Antibody replacements at the surface of SUMO

An arginine projecting from a helix, beside an exposed strand, marks this site on small ubiquitin-related modifier (SUMO). The binder is an antibody Fv. All structures and outcomes here come from computation, with nothing measured by experiment.

Target sequence: MSEEKPKEGVKTENDHINLKVAGQDGSVVQFKIKRHTPLSKLMKAYCERQGLSIRQIRFRFDGQPINETDTPAQLEMEDEDTIDVFQQQTGGNILKGVVFSF

Starting Fv: VH: QVQLQQSGGGSVKPGGSLKLSCSASGFSSDDHFMSWVRQTPEKRLEWVASMILDEISDYPDTVKGRFTISRDTVKNIVYLQMSSLRSEDTAMYYCVRENGGLEYWGQGTTVTVSS VL: DVLLTQTPLSLPVSLGEQASISCRSSQSLLNLAGGSLLEWYLQKPGQSPKLLIYKTSFLFSGVPDRFSGSGSGTDFTLKISRVEAEDLGIYYCFQLHQDPRTFGGGTKLEIK

Computed backbone of the complex, before any changes:
Amino acid sequence: MSEEKPKEGVKTENDHINLKVAGQDGSVVQFKIKRHTPLSKLMKAYCERQGLSIRQIRFRFDGQPINETDTPAQLEMEDEDTIDVFQQQTGGNILKGVVFSF
Amino acid sequence: QVQLQQSGGGSVKPGGSLKLSCSASGFSSDDHFMSWVRQTPEKRLEWVASMILDEISDYPDTVKGRFTISRDTVKNIVYLQMSSLRSEDTAMYYCVRENGGLEYWGQGTTVTVSS
Amino acid sequence: DVLLTQTPLSLPVSLGEQASISCRSSQSLLNLAGGSLLEWYLQKPGQSPKLLIYKTSFLFSGVPDRFSGSGSGTDFTLKISRVEAEDLGIYYCFQLHQDPRTFGGGTKLEIK
């Protein structure tokens, strides 16, 4: 018996996943995003929401930097996976006290 | 000049569905974050949905999977599709334009969910 | 969820007096930029809420400068230096720091 094709194309819940974005400030926000959407759009959305400059922070998944063209599908992300946000370290080598205070 | 005109409310039984509409004028809705906020009969305000970009939305757990925000950029209309409605969803629903804050609110439309 | 507790629940004042409304967060709202995404809204009877203050202390366009916001971390305050009749209604604080975004329970400003 031939396997029927997936349930008709009107059901696309598997096209989307929910991703958490966790900041070092203790914040966690969540986005529902399509698996093939570039994560650069999510990073922009996060920055606009949080009032942050994308140049001042970095995004990592499983400890690895996220590139502008990466998608959830390419990084094999699953529902409820977490992206971590880190403050980008400023120049002049390490500035003790200032960076680690916040 | 900025206006958000809402429609589509009404009464429905538990388990039912409604689709709310929010017609935007004076701006393009695809240039802004759009949200829905509801006010219960007890006057509590609750955020229920945001459309951040066409492909990116956000919902609280209380409505996730039951509510969907969407838009028609040609008609400049933002929608809230509500399904599996419960009595706790009874509220005045506001369409809101964001720009740093919830800066412009529609007039509100009432949704009543009762037996 | 971030719980925002507003006090008092009801604030009777005479016109021309100063009013002060508190919003306390169940967790710190201090963000990576060193500020807090906390907002204040006024809802007059029969109207939609209106934005007054965003990012703790910035006045929204068209809001009179008798309104001011302050605070950091968990404790936030809205002040009205000289209450006018148009200021009466319910005030809500609102946080966007963390999902779900949450409102405070409201403070009703009313005439003595």
């Amino acid at each position: 018996m031939s396997e029927e094709k997936p349930k008709e194309g009107v059901k696309t819940e598997n096209d989307h996943i929910n991703l958490k974005v966790a900041g070092q400030d203790g914040s966690v926000v969540q986005f529902k995003i399509k698996r093939h959407t570039p994560l650069s759009k999510l990073m922009k959305a996060y920055c606009e929401r949080q009032g942050l400059s994308i140049r001042q922070i970095r995004f990592r998944f499983d400890g690895q930097p996220i590139n502008e063209t990466d998608t959830p599908a390419q990084l094999e992300m699953e529902d409820e996976d977490t992206i971590d946000v880190f403050q980008q370290q400023t120049g002049g080598n390490i500035l003790k006290g200032v960076v680690f205070s916040f | 000049q900025v206006q958000l005109q809402q429609s589509g409310g009404g009464s429905v039984k538990p388990g039912g569905s409604l689709k709310l509409s929010c017609s935007a004028s004076g701006f393009s809705s695809d240039d802004h974050f759009m949200s829905w906020v509801r006010q219960t009969p007890e006057k509590r305000l609750e955020w229920v949905a945001s459309m951040i970009l066409d492909e990116i939305s956000d919902y609280p757990d209380t409505v996730k999977g039951r509510f969907t925000i969407s838009r028609d950029t040609v008609k400049n209309i933002v929608y809230l599709q509500m399904s599996s409605l419960r009595s706790e969803d009874t509220a005045m629903y506001y369409c809101v334009r964001e720009n740093g804050g919830l800066e412009y609110w529609g007039q509100g439309t009432t949704v009543t969910v009762s037996s | 969820d971030v719980l925002l507790t507003q006090t008092p629940l009801s604030l009777p004042v005479s016109l021309g007096e100063q009013a002060s409304i508190s919003c306390r967060s169940s967790q710190s709202l201090l963000n990576l930029a060193g500020g807090s995404l906390l907002e204040w809204y006024l809802q007059k009877p029969g109207q939609s809420p209106k934005l007054l203050i965003y990012k703790t202390s910035f006045l929204f366009s068209g809001v009179p400068d008798r309104f001011s916001g302050s605070g950091s971390g968990t404790d936030f305050t809205l002040k009205i230096s000289r209450v006018e009749a148009e200021d009466l209604g319910i005030y809500y604080c609102f946080q966007l720091h963390q999902d779900p975004r949450t409102f405070g329970g409201g403070t009703k400003l009313e005439i003595k």

Numbering runs sequentially along each chain. Antibody residues carry the label VH or VL, and unlabelled residues belong to the target. Each variant is compared with the template, the best design up to that point.

At the start, VH CDR-H2 packs around Phe31 and Lys41, VL CDR-L3 runs along Val28 to Gln30, and VL CDR-L1 lies against Asp25 and Leu52. The arginine, Arg49, sits between the two chains.

Do VH Asp58Ser, VL Leu32Met and VL His97Trp together help or hurt?

Prediction: They help, and this variant becomes the template. VH Ser58 trades a salt bridge with Arg49 for a hydrogen bond to the Gln30 backbone. VL Met32 still packs on Asp25 and Leu52 but reaches further, to Ile57 and Val85, and its backbone bonds to Gln87. VL Trp97 adds packing on Gly26 and a hydrogen bond to Asp25. Fuller coverage of this patch may explain the gain, though no single replacement can be credited.

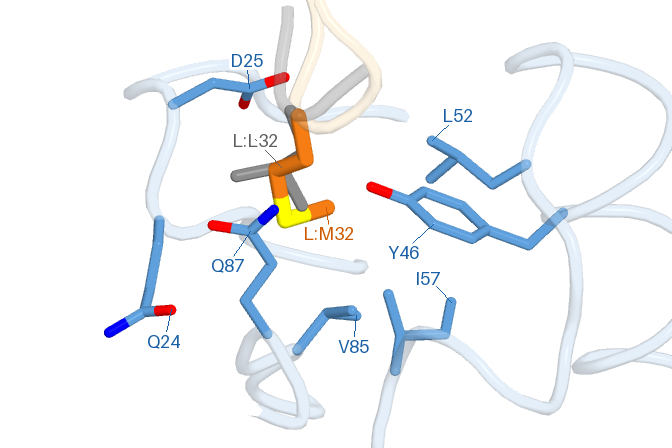
VL Leu32Met near Asp25, Leu52, Val85 and Gln87, with the old side chain gray, the new one orange and target residues blue. In every panel, a dashed line is a polar contact in that particular model; the discussion ignores those that don't recur across predictions.

What do VH Phe33Trp and VL Gly35Ile do to the interaction with the target?

Prediction: They tighten it, and both enter the template. In CDR-H1, VH Phe33 only packed on Glu48. The larger indole lies on Ala45 and Arg49 and can offer its NH to Glu48 as a hydrogen bond. VL Ile35 grazes Gly51, where glycine had no steady contact. Their separate shares are unknown.

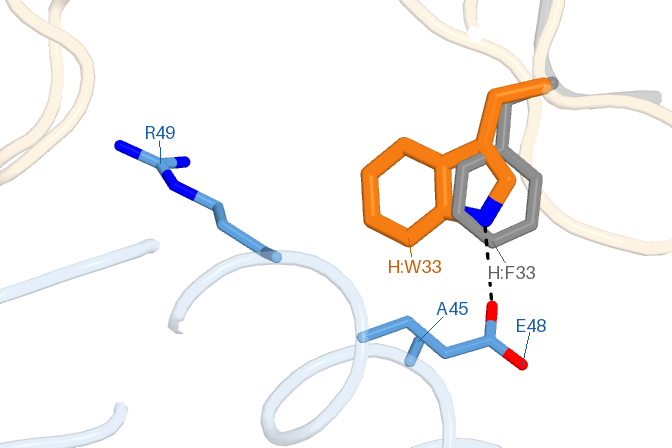
VH Phe33Trp with Ala45, Glu48 and Arg49.

Do VH Ser57Thr, VL Asp99Thr and VL Arg101Phe do anything to binding at all?

Prediction: Not really, so the template stays. VH Thr57 keeps the backbone pairing with Lys32. VL Thr99 gives up the salt bridge to Arg49 but still bonds to the backbone of Val28 and Gln30. VL Phe101 packs on Arg49, removing a positive charge from beside it, to no net benefit.

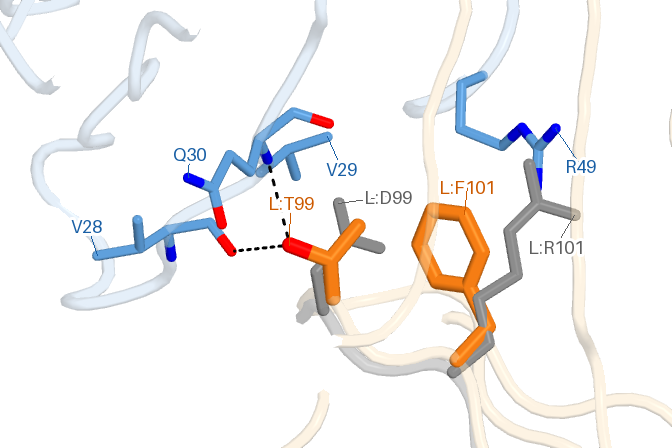
VL Asp99Thr and VL Arg101Phe with Val28, Val29, Gln30 and Arg49.

Do VH Ser57Thr and VL Asp99Thr on their own help or hurt?

Prediction: Neither. Both threonines preserve the backbone hydrogen bonds to the target strand. With VL Arg101 still present, the salt bridge from VL Asp99 to Arg49 again appears dispensable.

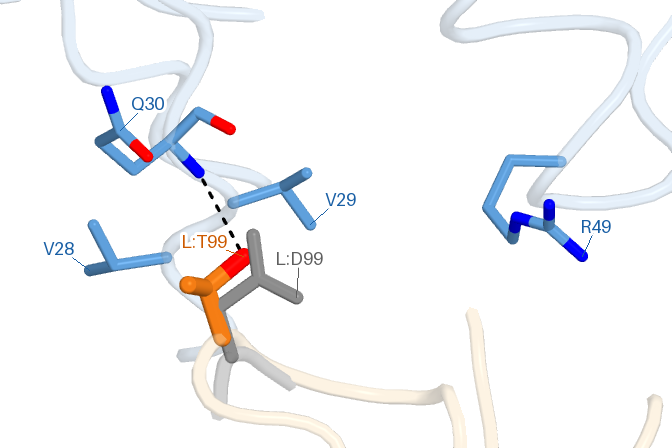
VL Asp99Thr with Val28, Val29, Gln30 and Arg49.

What happens to the interaction with VL Leu30Val, VL Phe58Asn and VL Asp99Thr?

Prediction: Nothing notable; it holds. VL position 30 only brushes Asp25 with either side chain, and VL position 58, in CDR-L2, has no lasting contact. VL Thr99 keeps its hold on Val28 through Gln30.

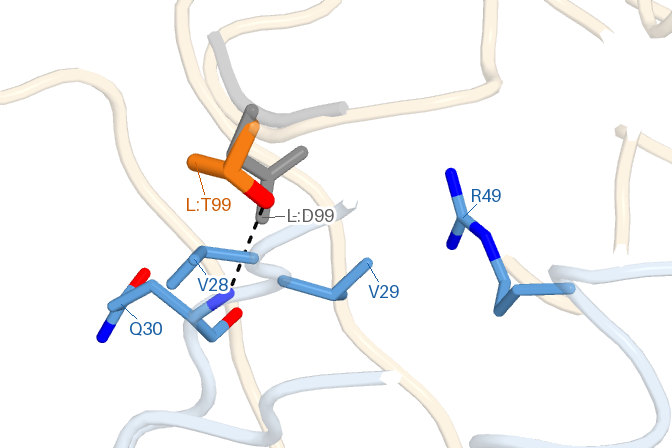
VL Asp99Thr beside Val28 to Gln30 and Arg49.

Do VH Leu53Thr, VH Ser57Thr and VL Arg101Phe affect binding at all?

Prediction: No, they are about neutral. The shorter VH Thr53 loses the packing on Lys41, and VH Thr57 still pairs with Lys32. VL Phe101 settles on Val29 and Arg49, and VH Glu98 forms a salt bridge with Arg49. These gains and losses may offset each other.

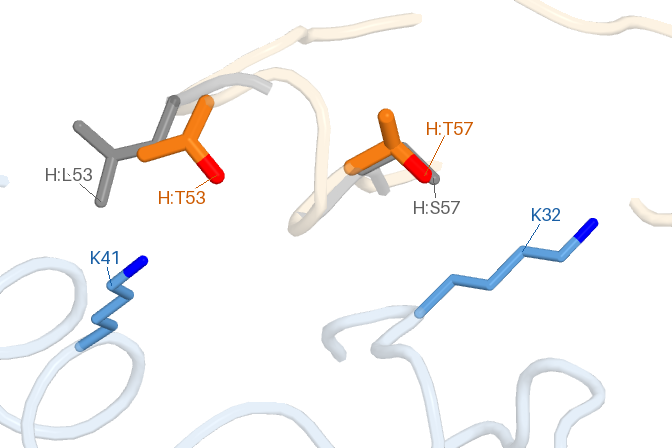
VH Ser57Thr and VH Leu53Thr with Lys32 and Lys41.

Does pairing VL Asp99Thr with VL Arg101Phe help or hurt?

Prediction: Neither. Both charges leave this part of CDR-L3, and Arg49 instead meets the phenyl ring, VH Ser50 and VH Glu98. The arginine seems able to accept several arrangements of partners.

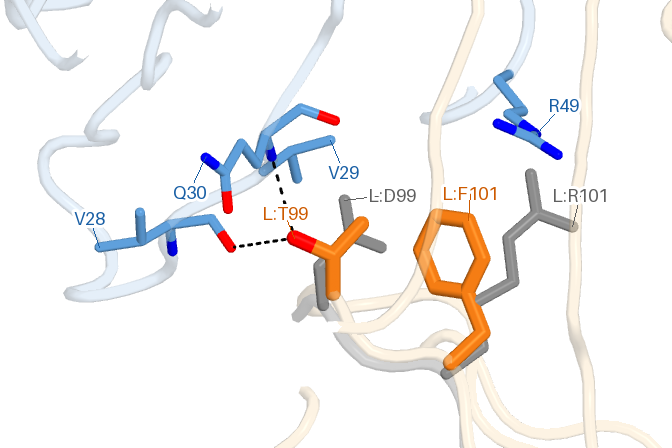
VL Asp99Thr and VL Arg101Phe around Val28 to Gln30 and Arg49.

What do VL Met32Phe and VL Trp97Phe do to the interaction?

Prediction: It stays about the same. VL Phe32 covers the methionine's patch and extends to Gly23, Ile57 and Phe86. VL Phe97 cannot make the indole's hydrogen bond to Asp25, but still lies across Asp25, Gly26 and Ser27. Nonpolar bulk and a flat ring, respectively, may be what these positions need.

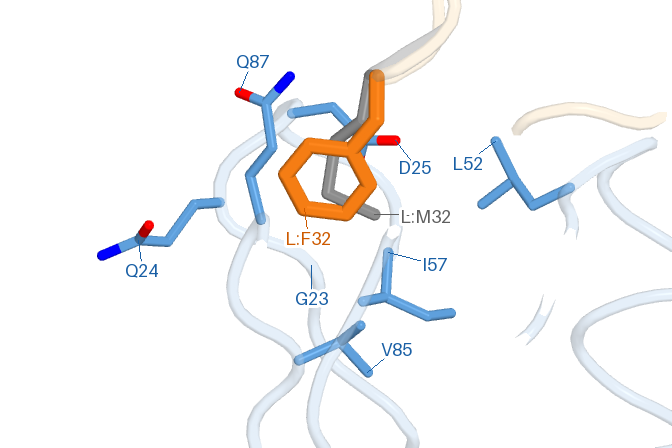
VL Met32Phe among Gly23, Asp25, Leu52, Ile57, Val85 and Gln87.

Do VH Ser57Thr and VH Asn99Gly do anything to binding?

Prediction: Not really. VH position 57 holds Lys32 through its backbone, which serine and threonine share. VH position 99, in CDR-H3, makes no steady contact before or after.

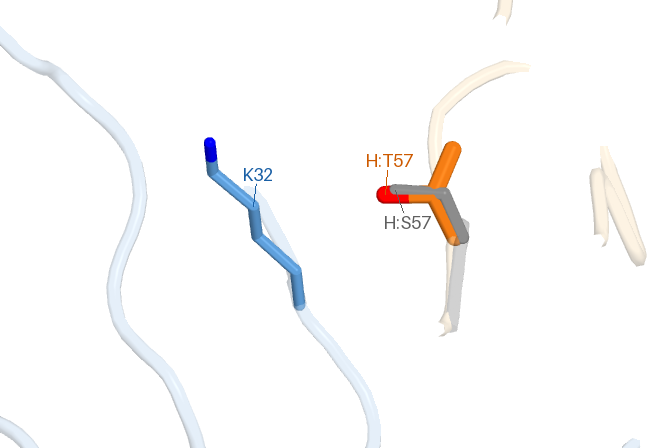
VH Ser57Thr beside Lys32.

Do VH Trp33Asn and VH Tyr59Phe help or hurt?

Prediction: Neither. VH Asn33 loses the tryptophan's contacts with Ala45, Glu48 and Arg49, while VH position 59 stays in light contact with Lys32. Elsewhere, VL Asn31 gains a hydrogen bond to Gln50 and VL Ala33 packs on Leu52. The contacts do not clearly explain why losing the indole costs so little.

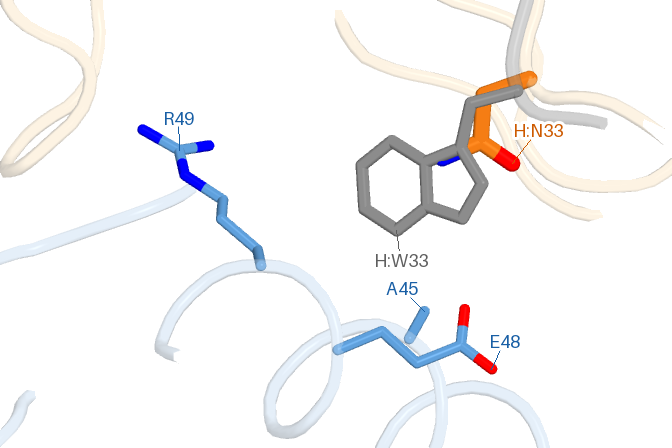
VH Trp33Asn with Ala45, Glu48 and Arg49.

What do VL Met32Val, VL Ala33Phe and VL Trp97Thr do to the interaction?

Prediction: They loosen it greatly. The short VL Val32 no longer reaches Leu52 or Val85, and VL Thr97 loses the packing across Asp25 to Ser27. VL Phe33 adds packing on Leu52, Gln56, Ile57, Gln87 and Leu95, which apparently cannot make up for shrinking two large side chains.

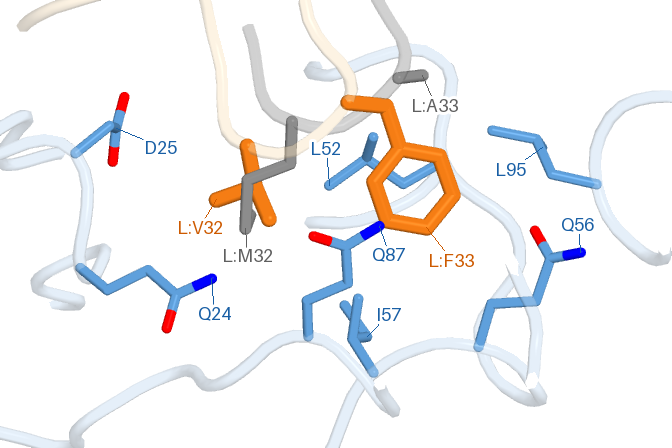
VL Met32Val and VL Ala33Phe near Asp25, Leu52, Ile57 and Gln87.

Do VL Ile35Asn and VL Leu96Thr change binding at all?

Prediction: Not appreciably. VL Asn35 gives up only a glancing touch on Gly51. VL Thr96 keeps the hydrogen bond to Arg49, which comes from the antibody backbone and so does not need leucine.

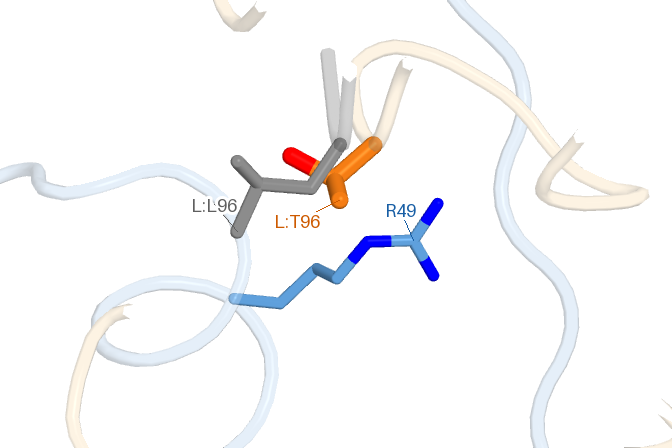
VL Leu96Thr beside Arg49.

Do VL Ile35Met and VL Asp99Leu help or hurt?

Prediction: They hurt badly. VL Met35 makes no steady contact. VL Leu99 still pairs with Val28, but loses both the salt bridge to Arg49 and the hydrogen bond to the Gln30 backbone. VH Ser58 and VH Lys64 lose their bonds to Gln30 too. Since threonine at VL position 99 was tolerated without the salt bridge, the unsatisfied Gln30 is the likelier cause.

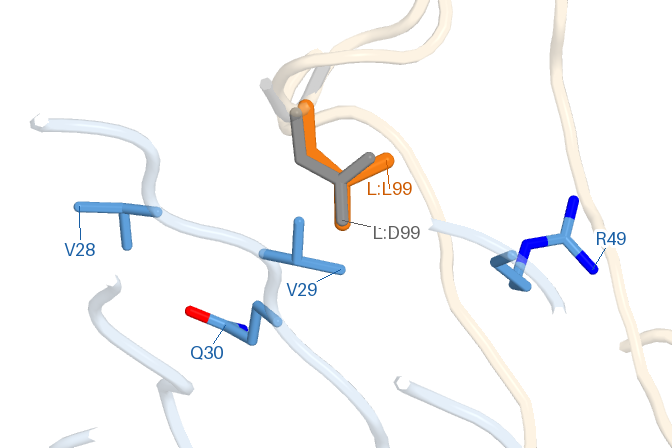
VL Asp99Leu with Val28, Val29, Gln30 and Arg49.

How do VH Trp33Tyr, VL Met32Tyr and VL Trp97Ser affect the interaction?

Prediction: They loosen it sharply. VH Tyr33 keeps a hydrogen bond to Glu48 but loses the packing on Ala45 and Arg49. VL Tyr32 packs broadly and bonds to the backbone of Gln24 and Val85. VL Ser97 makes only faint contacts, leaving Asp25 and Gly26 without their ring. That loss is the leading suspect, though burying the tyrosine hydroxyl at VL position 32 could also cost something.

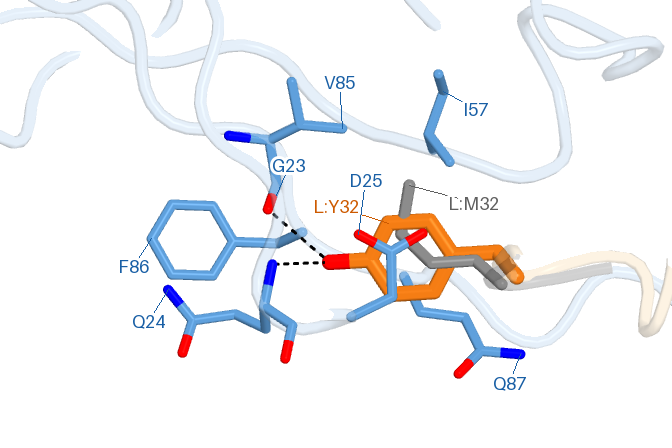
VL Met32Tyr among Gln24, Asp25, Ile57, Val85 and Gln87.

Do VL Leu96Met, VL Trp97Gly and VL Arg101Trp do anything to binding?

Prediction: Yes, they weaken it greatly. VL Met96 loses the backbone bond to Arg49, although VL Trp101 packs on that arginine. VL Gly97 has no side chain to cover Asp25 to Ser27 and may make the loop floppier. As with threonine and serine, losing the ring here accompanies a steep drop, though always alongside other replacements.

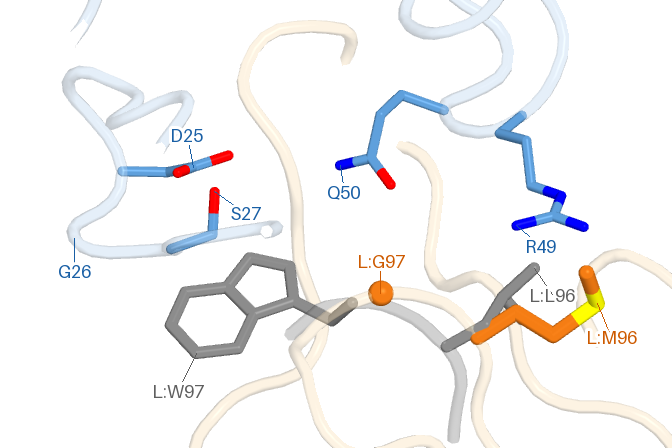
VL Trp97Gly and VL Leu96Met with Asp25 to Ser27, Arg49 and Gln50.

Do VH Glu55Leu and VL Met32Asn help or hurt?

Prediction: They hurt a great deal. VH Leu55 packs on Thr37 and Lys41 but cannot keep the salt bridge to the lysine. VL Asn32 hydrogen-bonds around Asp25 and Gln87 while abandoning the nonpolar Leu52 and Val85. Either loss, or both, could be responsible.

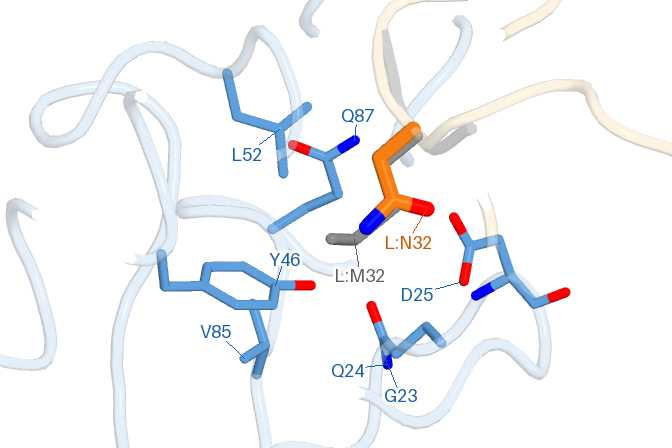
VL Met32Asn near Asp25, Leu52, Val85 and Gln87.

What do VH Ser58Asp, VL Leu96Tyr and VL Asp99Pro do to the interaction?

Prediction: They loosen it severely. VH Asp58 loses the serine's bond to the Gln30 backbone, and VL Tyr96 swaps a backbone bond to Arg49 for packing. VL Pro99, lacking a backbone NH and a polar side chain, keeps only the packing on Val29. Its bonds to Val28, Gln30 and Arg49 vanish, suggesting that the loop loses its grip on the strand.

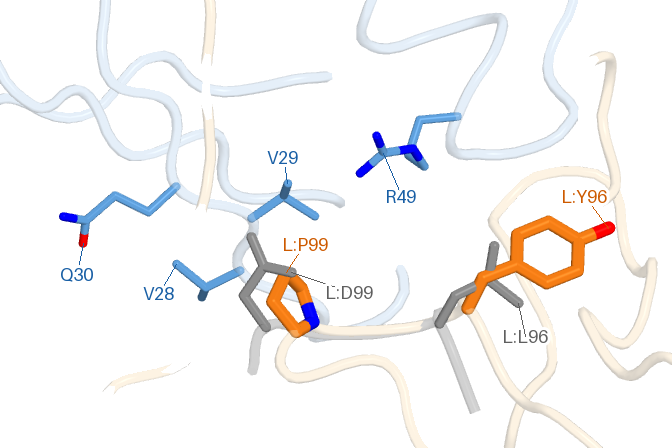
VL Asp99Pro and VL Leu96Tyr with Val28 to Gln30 and Arg49.

Do VL Leu30His and VL Met32Asp affect binding at all?

Prediction: Yes, they weaken it. VL His30 skims Asp25 much as leucine did. VL Asp32 bonds to the backbone of Gln24 and Asp25 and still touches Leu52, but loses Val85 and brings a negative charge close to Asp25. Repulsion and reduced nonpolar packing plausibly outweigh the new bonds.

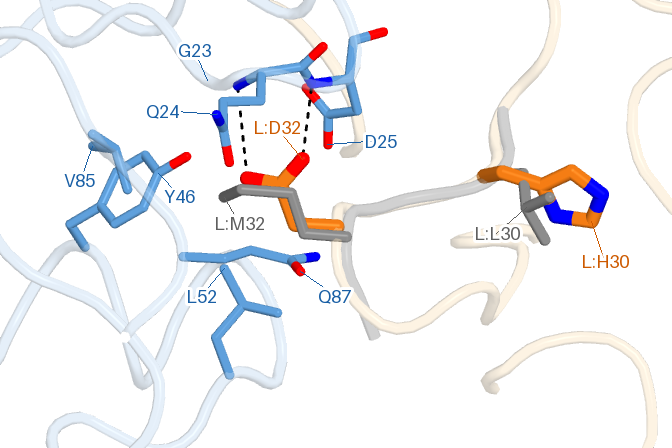
VL Met32Asp and VL Leu30His near Gln24, Asp25, Leu52 and Val85.

The best design overall carries VH Phe33Trp, VH Asp58Ser, VL Leu32Met, VL Gly35Ile and VL His97Trp. It is predicted to bind far better than the start, with a confidently modelled interface.

Final Fv: VH: QVQLQQSGGGSVKPGGSLKLSCSASGFSSDDHWMSWVRQTPEKRLEWVASMILDEISSYPDTVKGRFTISRDTVKNIVYLQMSSLRSEDTAMYYCVRENGGLEYWGQGTTVTVSS VL: DVLLTQTPLSLPVSLGEQASISCRSSQSLLNMAGISLLEWYLQKPGQSPKLLIYKTSFLFSGVPDRFSGSGSGTDFTLKISRVEAEDLGIYYCFQLWQDPRTFGGGTKLEIK

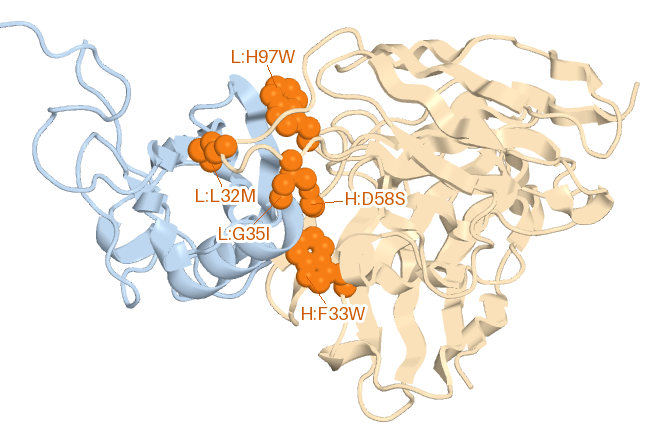
The final complex, with the target pale blue, the Fv pale orange and side chains that differ from the start as orange spheres.

What does this target want from a binder?

The predictions favor a large nonpolar side chain, methionine or phenylalanine, at VL position 32, reaching Leu52 and Val85. They favor an aromatic ring, tryptophan or phenylalanine, at VL position 97, over Asp25 to Ser27. At VL position 99 they favor aspartate or threonine, which pair with Val28 and hydrogen-bond to the Gln30 backbone.

CDR-H2 supplies the other side of the modelled interface, with VH Ile52 and VH Ile56 on Phe31, VH position 57 paired with Lys32, VH Ser58 on Gln30 and VH Glu55 against Lys41. Arg49 tolerates varied partners, and VH position 33 and VL positions 35 and 101 allow some latitude.

Although these changes were only tried in combination, the predictions argue against short or polar residues at VL position 32, small ones at VL position 97, leucine or proline at VL position 99, and possibly removing the charge at VH position 55.